# Shaping a minibinder against a MutS-like domain protein

The starting design is a helical minibinder of 81 residues. It lays its first helix across its target, a DNA mismatch repair protein MutS-like N-terminal domain-containing protein from Parabacteroides.

Target sequence: MDLKQKLDLETAESTYIYLYREGLFWKAYERSAIKFIQTITVYQVNTRFCKVVDMEVISLGFPDAVLPKILENREYEQPDEKRLVIRSVLLGDGEFATEKSRYISNKMQALKKDTLQESVLVRKEPDTGALVLERLRLYDIAGVTPIECMIFLSSLKKQLENNITFKDN

Starting binder: SDAEDDANEMKMKLKNLAKAIEQEIRGGIDSPAMRAFMAELQALQRALAQNPNTLAEYNVIFKKLMRLLRKVMAEKARQAQ

A model of the two together, with the target as the first chain:
Amino acid sequence: MDLKQKLDLETAESTYIYLYREGLFWKAYERSAIKFIQTITVYQVNTRFCKVVDMEVISLGFPDAVLPKILENREYEQPDEKRLVIRSVLLGDGEFATEKSRYISNKMQALKKDTLQESVLVRKEPDTGALVLERLRLYDIAGVTPIECMIFLSSLKKQLENNITFKDN
Amino acid sequence: SDAEDDANEMKMKLKNLAKAIEQEIRGGIDSPAMRAFMAELQALQRALAQNPNTLAEYNVIFKKLMRLLRKVMAEKARQAQ
Repeated sequence: MDLKQKLDLETAESTYIYLYREGLFWKAYERSAIKFIQTITVYQVNTRFCKVVDMEVISLGFPDAVLPKILENREYEQPDEKRLVIRSVLLGDGEFATEKSRYISNKMQALKKDTLQESVLVRKEPDTGALVLERLRLYDIAGVTPIECMIFLSSLKKQLENNITFKDN
Repeated sequence: SDAEDDANEMKMKLKNLAKAIEQEIRGGIDSPAMRAFMAELQALQRALAQNPNTLAEYNVIFKKLMRLLRKVMAEKARQAQ
């Protein structure tokens, strides 16, 4: 399957995680990558602009050697030697867009060599409101243009509108 | 560039391999061998974090990580006897 065919399966109506063997690694794309992290284990996400589909594509890869542990106690089908389909959950358009934007933003910060700071701030199952507040606290308004501030504020607003959870203060 | 993108993707995959090895060590019985394997893993994670410039450098780290994984799995098999 080519990249476009793989991405066409990643719809809001899918209840599956699609895995593809590429050499010694298995890869999950887009919704499947996020579902994998939410329901199986946390791995590093790669982001790459793919000209064939003209968009940023997120993916994750993990070694074939640990696949038995990944599949343990899970319902799955293996259509062929290079494809796995794991039964999972829905991931709607709003949550997908929010999570994908986070990984793309993390790549921009990694280009500035700030990856270690983000690993220290990670919390298990973070509340959406807490995430928004932390992003706002860390944002350096003095170091950006007004347009960059508008983009940032728009992102925060979308995150709140898609996952409305607030901590009482 | 494509070469930079390929190197970055390999780096992410190697971080995931290292995490998988860490999980295998922690899932085993604490022993002097497992502690030595954890120390070896941490050295390889530091080497990975130093941002090697080429796929050739990442391939050296990959081979070392795969060798370490084999040692960990062999020790886990010995512990299960």

Early in helix 1, the binder's acidic D5, D6 and E9 pair with target R48, and E9 also reaches target K27. Midway along, binder N16 and K19 hydrogen-bond to the target's backbone, while L17 and A20 rest on target P63 and V66. From helix 3, binder F62 leans on target L24 and F25.

All structures and binding effects here are inferred by computation, not observed. Each mutant is built on the working design, the best so far, and compared with it.

## 1. M12→N, N51→V, F62→Y

Problem: Binder M12 lies against target Q44 and N46, F62 covers target L24 and F25, and N51, in a loop, has no lasting contact. What follows from M12→N, N51→V and F62→Y?

Solution: Predicted affinity rises, and this mutant becomes the working design. N12 keeps Q44 and hydrogen-bonds to N46, Y62 retains both hydrophobic partners, and binder M10 now meets F25. A small amide may suit these polar neighbours, but no single mutation can take the credit.

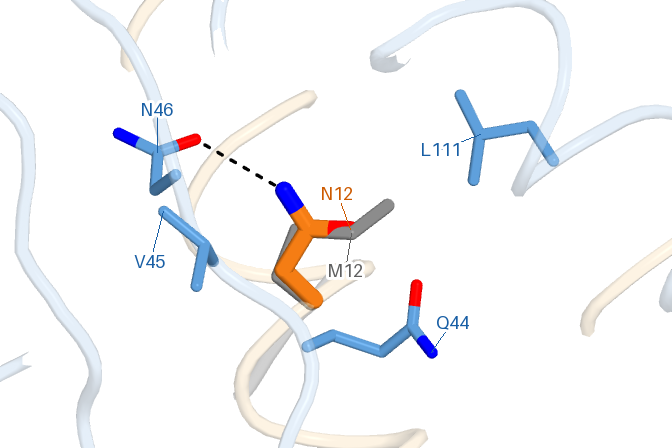
M12→N, with the old side chain gray, the new one orange, and target residues including Q44 and N46 blue. In every panel, a dashed line is a polar contact in that particular model; the text counts only contacts that most of the models share.

## 2. D6→P, N12→L, A49→R

Problem: Binder D6 pairs with target R48, N12 bonds to target N46, and A49 in helix 2 is off the interface. How do D6→P, N12→L and A49→R fare?

Solution: The mutant scores far below the working design. The binder shifts, and although L12 touches target Q44 and N46, both position 6 and E9 lose their salt bridges to R48. Proline, lacking a backbone NH, may also distort helix 1.

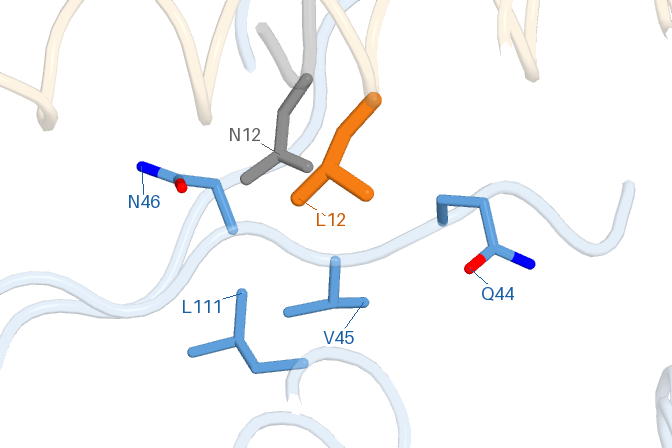
N12→L beside target Q44, V45 and N46.

## 3. K19→E, R46→Q, L69→M

Problem: Binder K19 bonds to the backbone of target V42 and lies along Y43. Binder R46 has no stable partner, and L69 grazes target A65. What do K19→E, R46→Q and L69→M do?

Solution: They bring a predicted loss. M69 brushes target V66, and E19 keeps Y43 but loses the backbone bond. That is a plausible cause, since a carboxylate cannot donate a hydrogen bond to a carbonyl as lysine can.

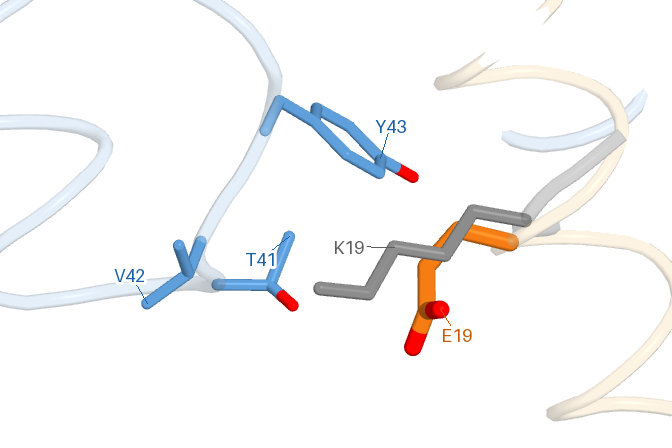
K19→E with target T41, V42 and Y43.

## 4. D5→P, D6→E, L17→E

Problem: Binder D5 and D6 form salt bridges with target R48, and L17 rests on target P63. Where do D5→P, D6→E and L17→E lead?

Solution: Predicted affinity falls steeply, and the binder cannot be placed reliably. D6→E preserves charge, so the likelier culprits are a proline replacing a helical acid and a charge facing nonpolar P63.

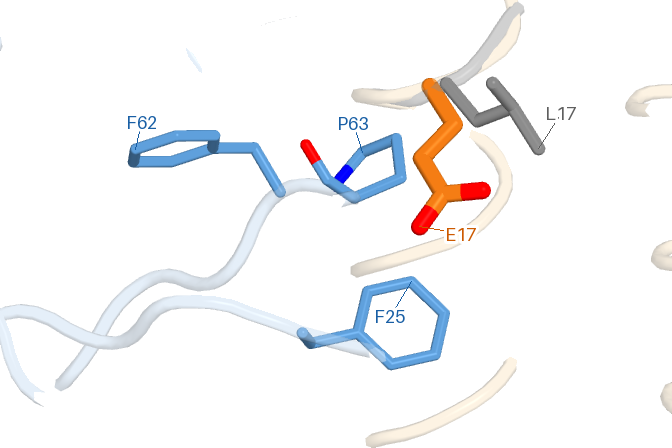
L17→E near target F25 and P63, with the mutant overlaid on the working design's pose.

## 5. L17→D, A20→W

Problem: About a helical turn apart, binder L17 and A20 touch target P63 and V66 respectively. What happens with L17→D and A20→W?

Solution: The predicted loss is large. The binder docks differently: D17 meets target F25 and pairs with K27, while W20 spreads over strand residues including N46 and S59 and bonds to the backbone of Q44. Charge and bulk probably fit the original nonpolar patch poorly. New contacts alone do not make a better design.

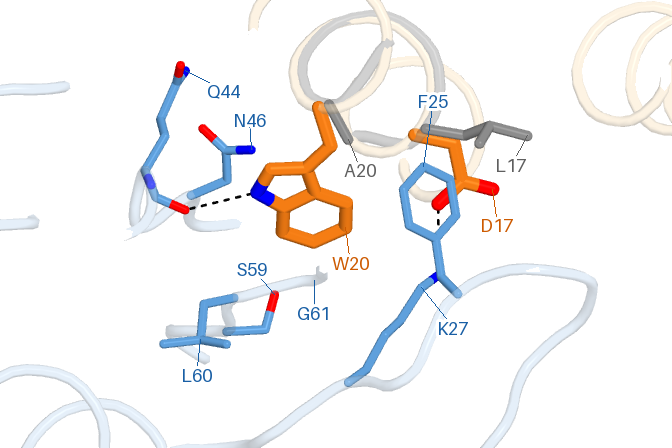
A20→W and L17→D among target F25, K27, Q44 and N46, with the old binder overlaid on the new pose.

## 6. N8→T, N16→Y, Q45→R

Problem: Binder N16 nestles against target Y43 and bonds to the backbone of Q44 and G61. Binder N8 skims target N46, and Q45 in helix 2 holds nothing steadily. How do N8→T, N16→Y and Q45→R compare?

Solution: This mutant is far inferior by the score, with no dependable docking. Tyrosine probably cannot reproduce the compact amide's backbone bonds or fit its space, though the mutation is not tested alone.

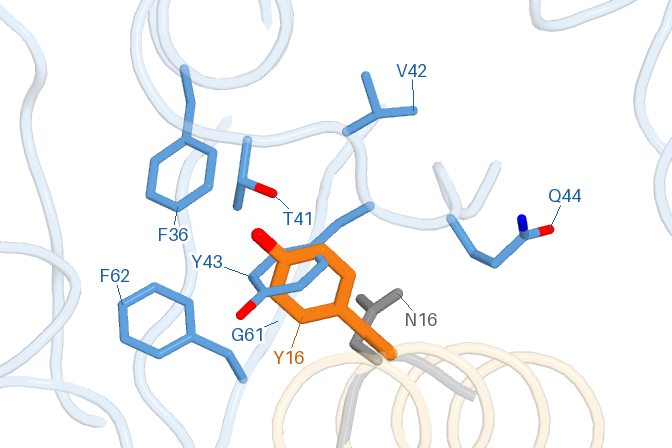
N16→Y near target Y43, Q44 and G61, superimposed on the working design's pose.

## 7. N12→M, K13→M, Q45→R

Problem: Binder N12 bonds to target N46. Binder K13 lies against target F25, G61 and the similarly charged K27, while Q45 is outside the interface. What comes of N12→M, K13→M and Q45→R?

Solution: Predicted affinity decreases. M13 keeps the same neighbours without the like charge, and M12 touches target Q44 and N46 without a hydrogen bond. Any relief from repulsion seems outweighed, perhaps by a poorer fit of either methionine.

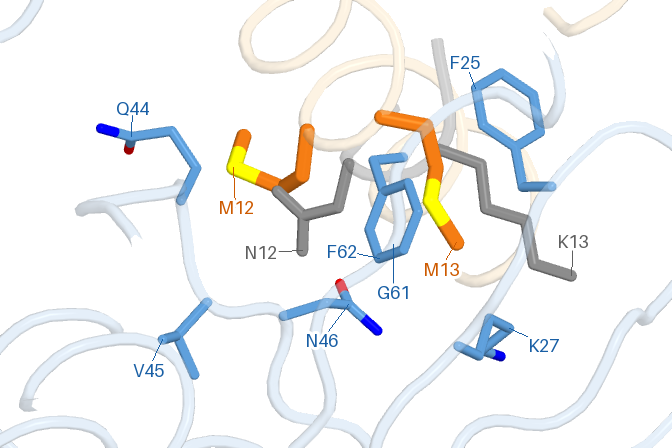
K13→M and N12→M with target F25, K27, Q44 and N46.

## 8. K19→E, E24→K, Y62→F

Problem: Binder K19 bonds to the backbone of target V42, E24 lightly touches target K69, and Y62 covers target L24 and F25. What is the effect of K19→E, E24→K and Y62→F?

Solution: It scores far below the working design, and no trustworthy placement emerges. E19 presumably forfeits the backbone bond again, and K24 may repel K69. The part played by the missing hydroxyl cannot be separated out.

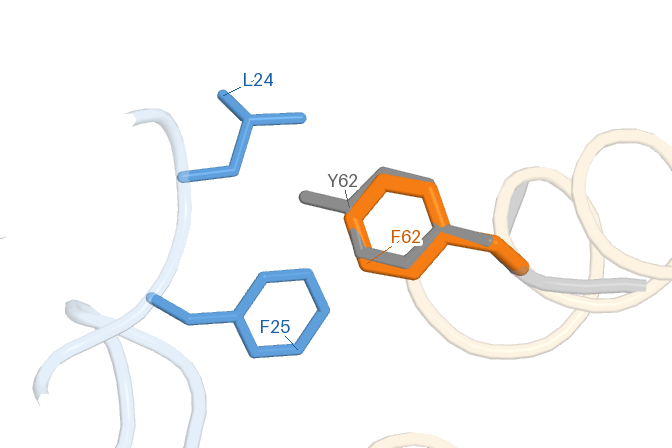
Y62→F beside target L24 and F25, overlaid on the working design's pose.

## 9. E9→D, A49→T, Y62→R

Problem: Binder E9 bridges target K27 and R48, Y62 sits on target L24 and F25, and A49 has no regular contact. How does the design respond to E9→D, A49→T and Y62→R?

Solution: Predicted affinity falls sharply, leaving the binding position uncertain. Aspartate may be too short to reach both basic partners, and arginine puts a charge where a ring covered hydrophobic surface.

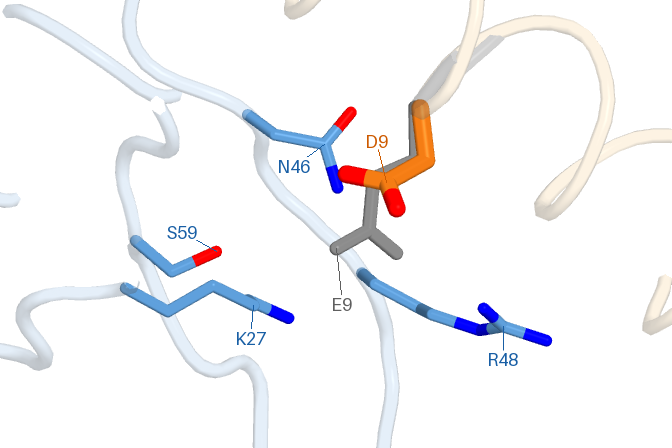
E9→D with target K27, N46 and R48, placed in the working design's pose.

## 10. L17→F, Y62→F

Problem: Binder L17 touches target P63, and Y62 lies on target L24 and F25. What do L17→F and Y62→F bring?

Solution: The mutant is superior by the score and becomes the working design. The binder shifts, F17 spans target P63 and V66, and binder M66 gains target A65. Binder F62 keeps the tyrosine's partners, so broader nonpolar coverage by F17 is a reasonable explanation, though the two mutations are not separated.

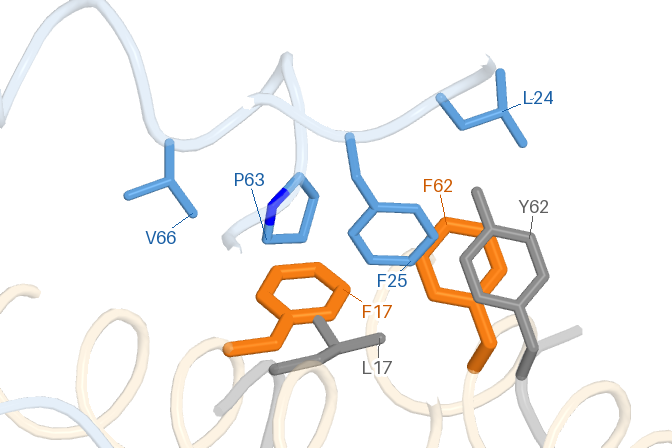
Y62→F and L17→F with target L24, F25, P63 and V66.

## 11. D2→N, Q45→R

Problem: Binder D2 just reaches target R48, and Q45 has no persistent partner. Where do D2→N and Q45→R leave the design?

Solution: Predicted affinity is essentially unchanged, and neither mutation is kept. Neither new residue holds the target. As the binder shifts, its D5 trades a salt bridge with R48 for a backbone hydrogen bond. Both mutated positions appear tolerant, so Q45→R probably does not explain the losses in mutants 6 and 7.

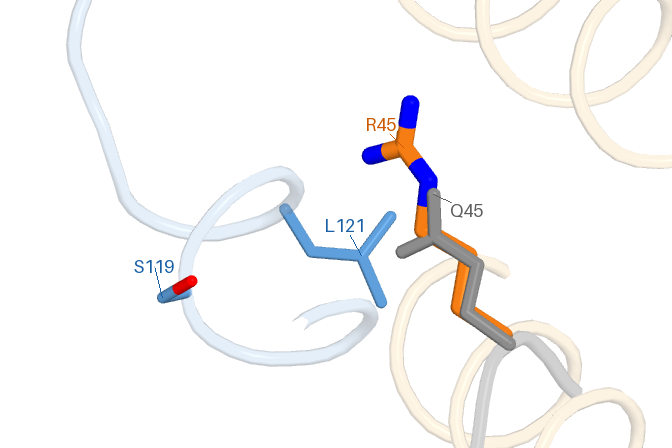
Q45→R with target S119 and L121.

## 12. N12→G, F37→Y, L44→I

Problem: Binder N12 touches target Q44 and bonds to N46, while binder F37 and L44 sit in helix 2, off the interface. What results from N12→G, F37→Y and L44→I?

Solution: The mutant scores about level with the working design, which stays. The pose moves, and G12 only grazes Q44. The bond to N46 therefore seems dispensable here, a caution against using it to explain mutants 1 and 7.

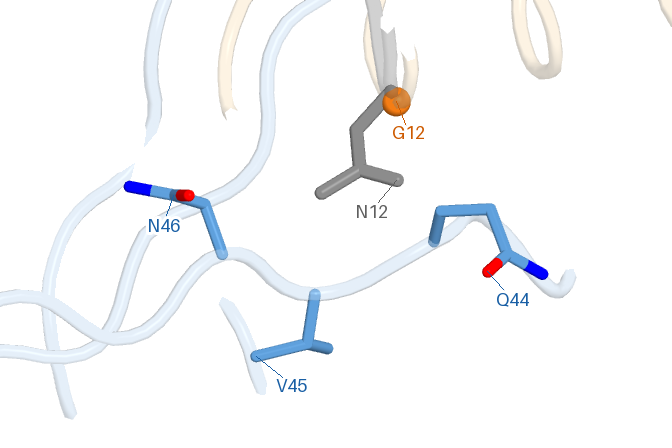
N12→G beside target Q44, V45 and N46.

## 13. E9→T, E22→W, F62→I

Problem: Binder E9 pairs with target K27 and R48, F62 covers target L24 and F25, and E22 has no lasting contact. How do E9→T, E22→W and F62→I perform?

Solution: A large predicted loss follows, with no reliable arrangement of the complex. Threonine cannot form salt bridges, and isoleucine lacks a flat ring. As in mutant 9, positions 9 and 62 change together, so either or both may be responsible.

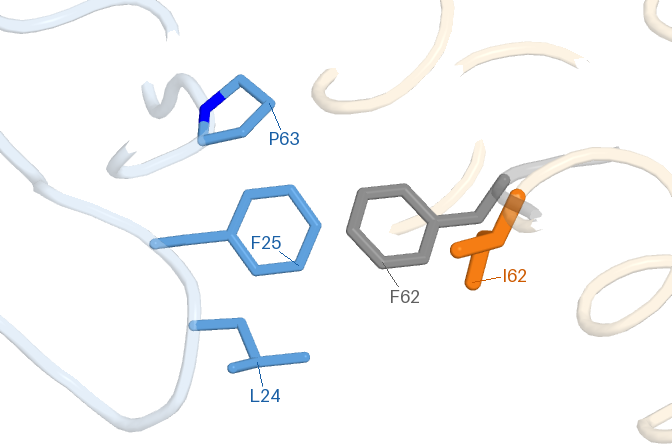
F62→I near target L24, F25 and P63, superimposed on the working design's pose.

## 14. N8→L, F17→V

Problem: Binder N8 brushes target N46, and F17 covers target P63 and V66. Which way do N8→L and F17→V move the prediction?

Solution: Predicted affinity decreases. L8 remains marginal, while V17 touches target F25 and P63 but loses V66. The shifted binder also gives up the D5 salt bridge and the M66 contact with target A65. Valine is probably too small for this patch, and it favors helices less.

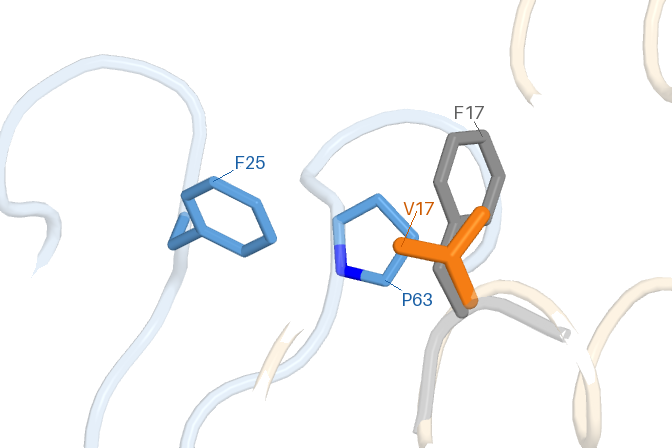
F17→V with target F25 and P63, the old binder overlaid on the new pose.

## 15. E9→N, K13→E

Problem: Binder E9 pairs with target K27 and R48, while binder K13 holds its positive charge near K27. What happens under E9→N and K13→E?

Solution: The result is inferior by the score. In a shifted pose, E13 forms a salt bridge with K27, but N9 retains only its contact with target N46. The new pairing apparently fails to replace an acid that reaches both basic residues.

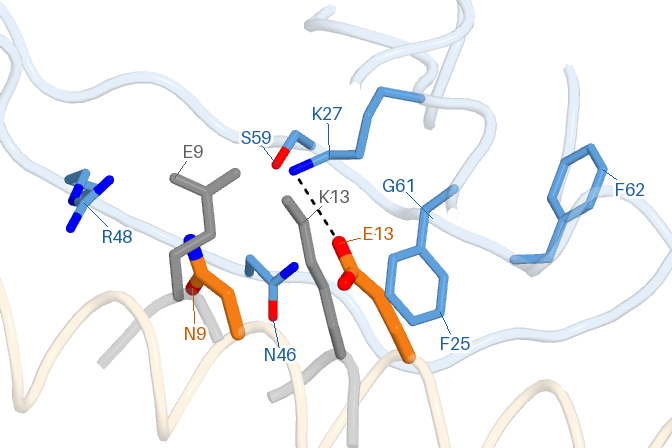
K13→E and E9→N with target F25, K27, N46 and R48.

## 16. N8→D, E24→L

Problem: Binder N8 and E24 make only glancing contact with target N46 and K69 respectively. What do N8→D and E24→L change?

Solution: Predicted affinity falls a long way. The binder shifts, D8 has no steady partner, L24 grazes target L160, and binder K13 is no longer close to the charge of target K27. These contacts do not explain so large a loss.

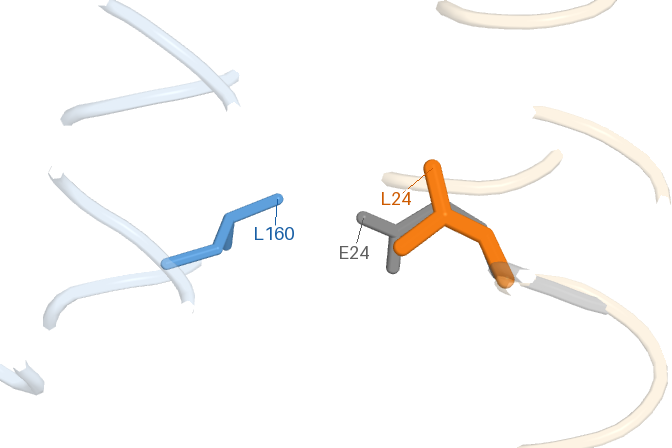
E24→L near target L160, with the old binder superimposed on the new pose.

## What this target wants

The best design overall is mutant 10, which scores far above the start and has a confidently predicted interface. It carries M12→N, L17→F and N51→V, with position 62 back at phenylalanine.

Final binder: SDAEDDANEMKNKLKNFAKAIEQEIRGGIDSPAMRAFMAELQALQRALAQVPNTLAEYNVIFKKLMRLLRKVMAEKARQAQ

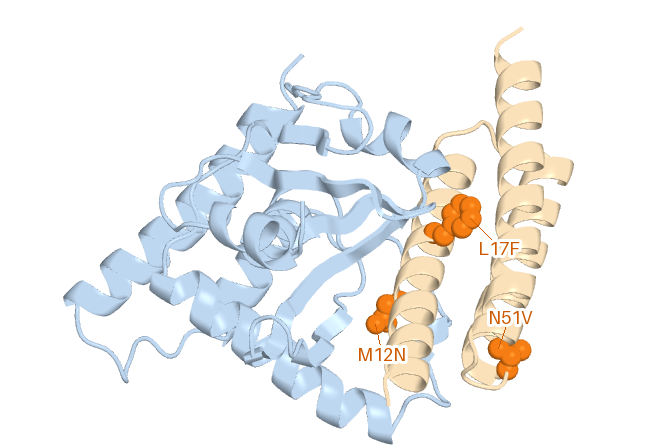
The final complex, with the target pale blue, the binder pale orange, and side chains that differ from the start as orange spheres.

The predictions favor an interface carried by helix 1, although every mutant combines mutations, so each position's role is an inference. Acids at binder positions 5, 6 and 9 suit target R48, with glutamate at 9 also reaching K27. In the middle, a compact asparagine at 16 and a lysine at 19 supply hydrogen bonds to the target's backbone.

For the nonpolar surface, the predictions favor a large hydrophobic residue at binder position 17, best of those tried being phenylalanine over target P63 and V66, with a small alanine at 20. An aromatic ring at binder position 62 suits target L24 and F25. Binder position 12 accepts asparagine or glycine, and the changes tried at 2, 37, 44 and 45 appear tolerated.

The predictions argue against proline early in helix 1, shortening or neutralizing E9, acids at 17 or 19, and bulky rings at 16 or 20. Binder E24 is also safer kept, since both mutants that replace it show large predicted losses despite its faint contact.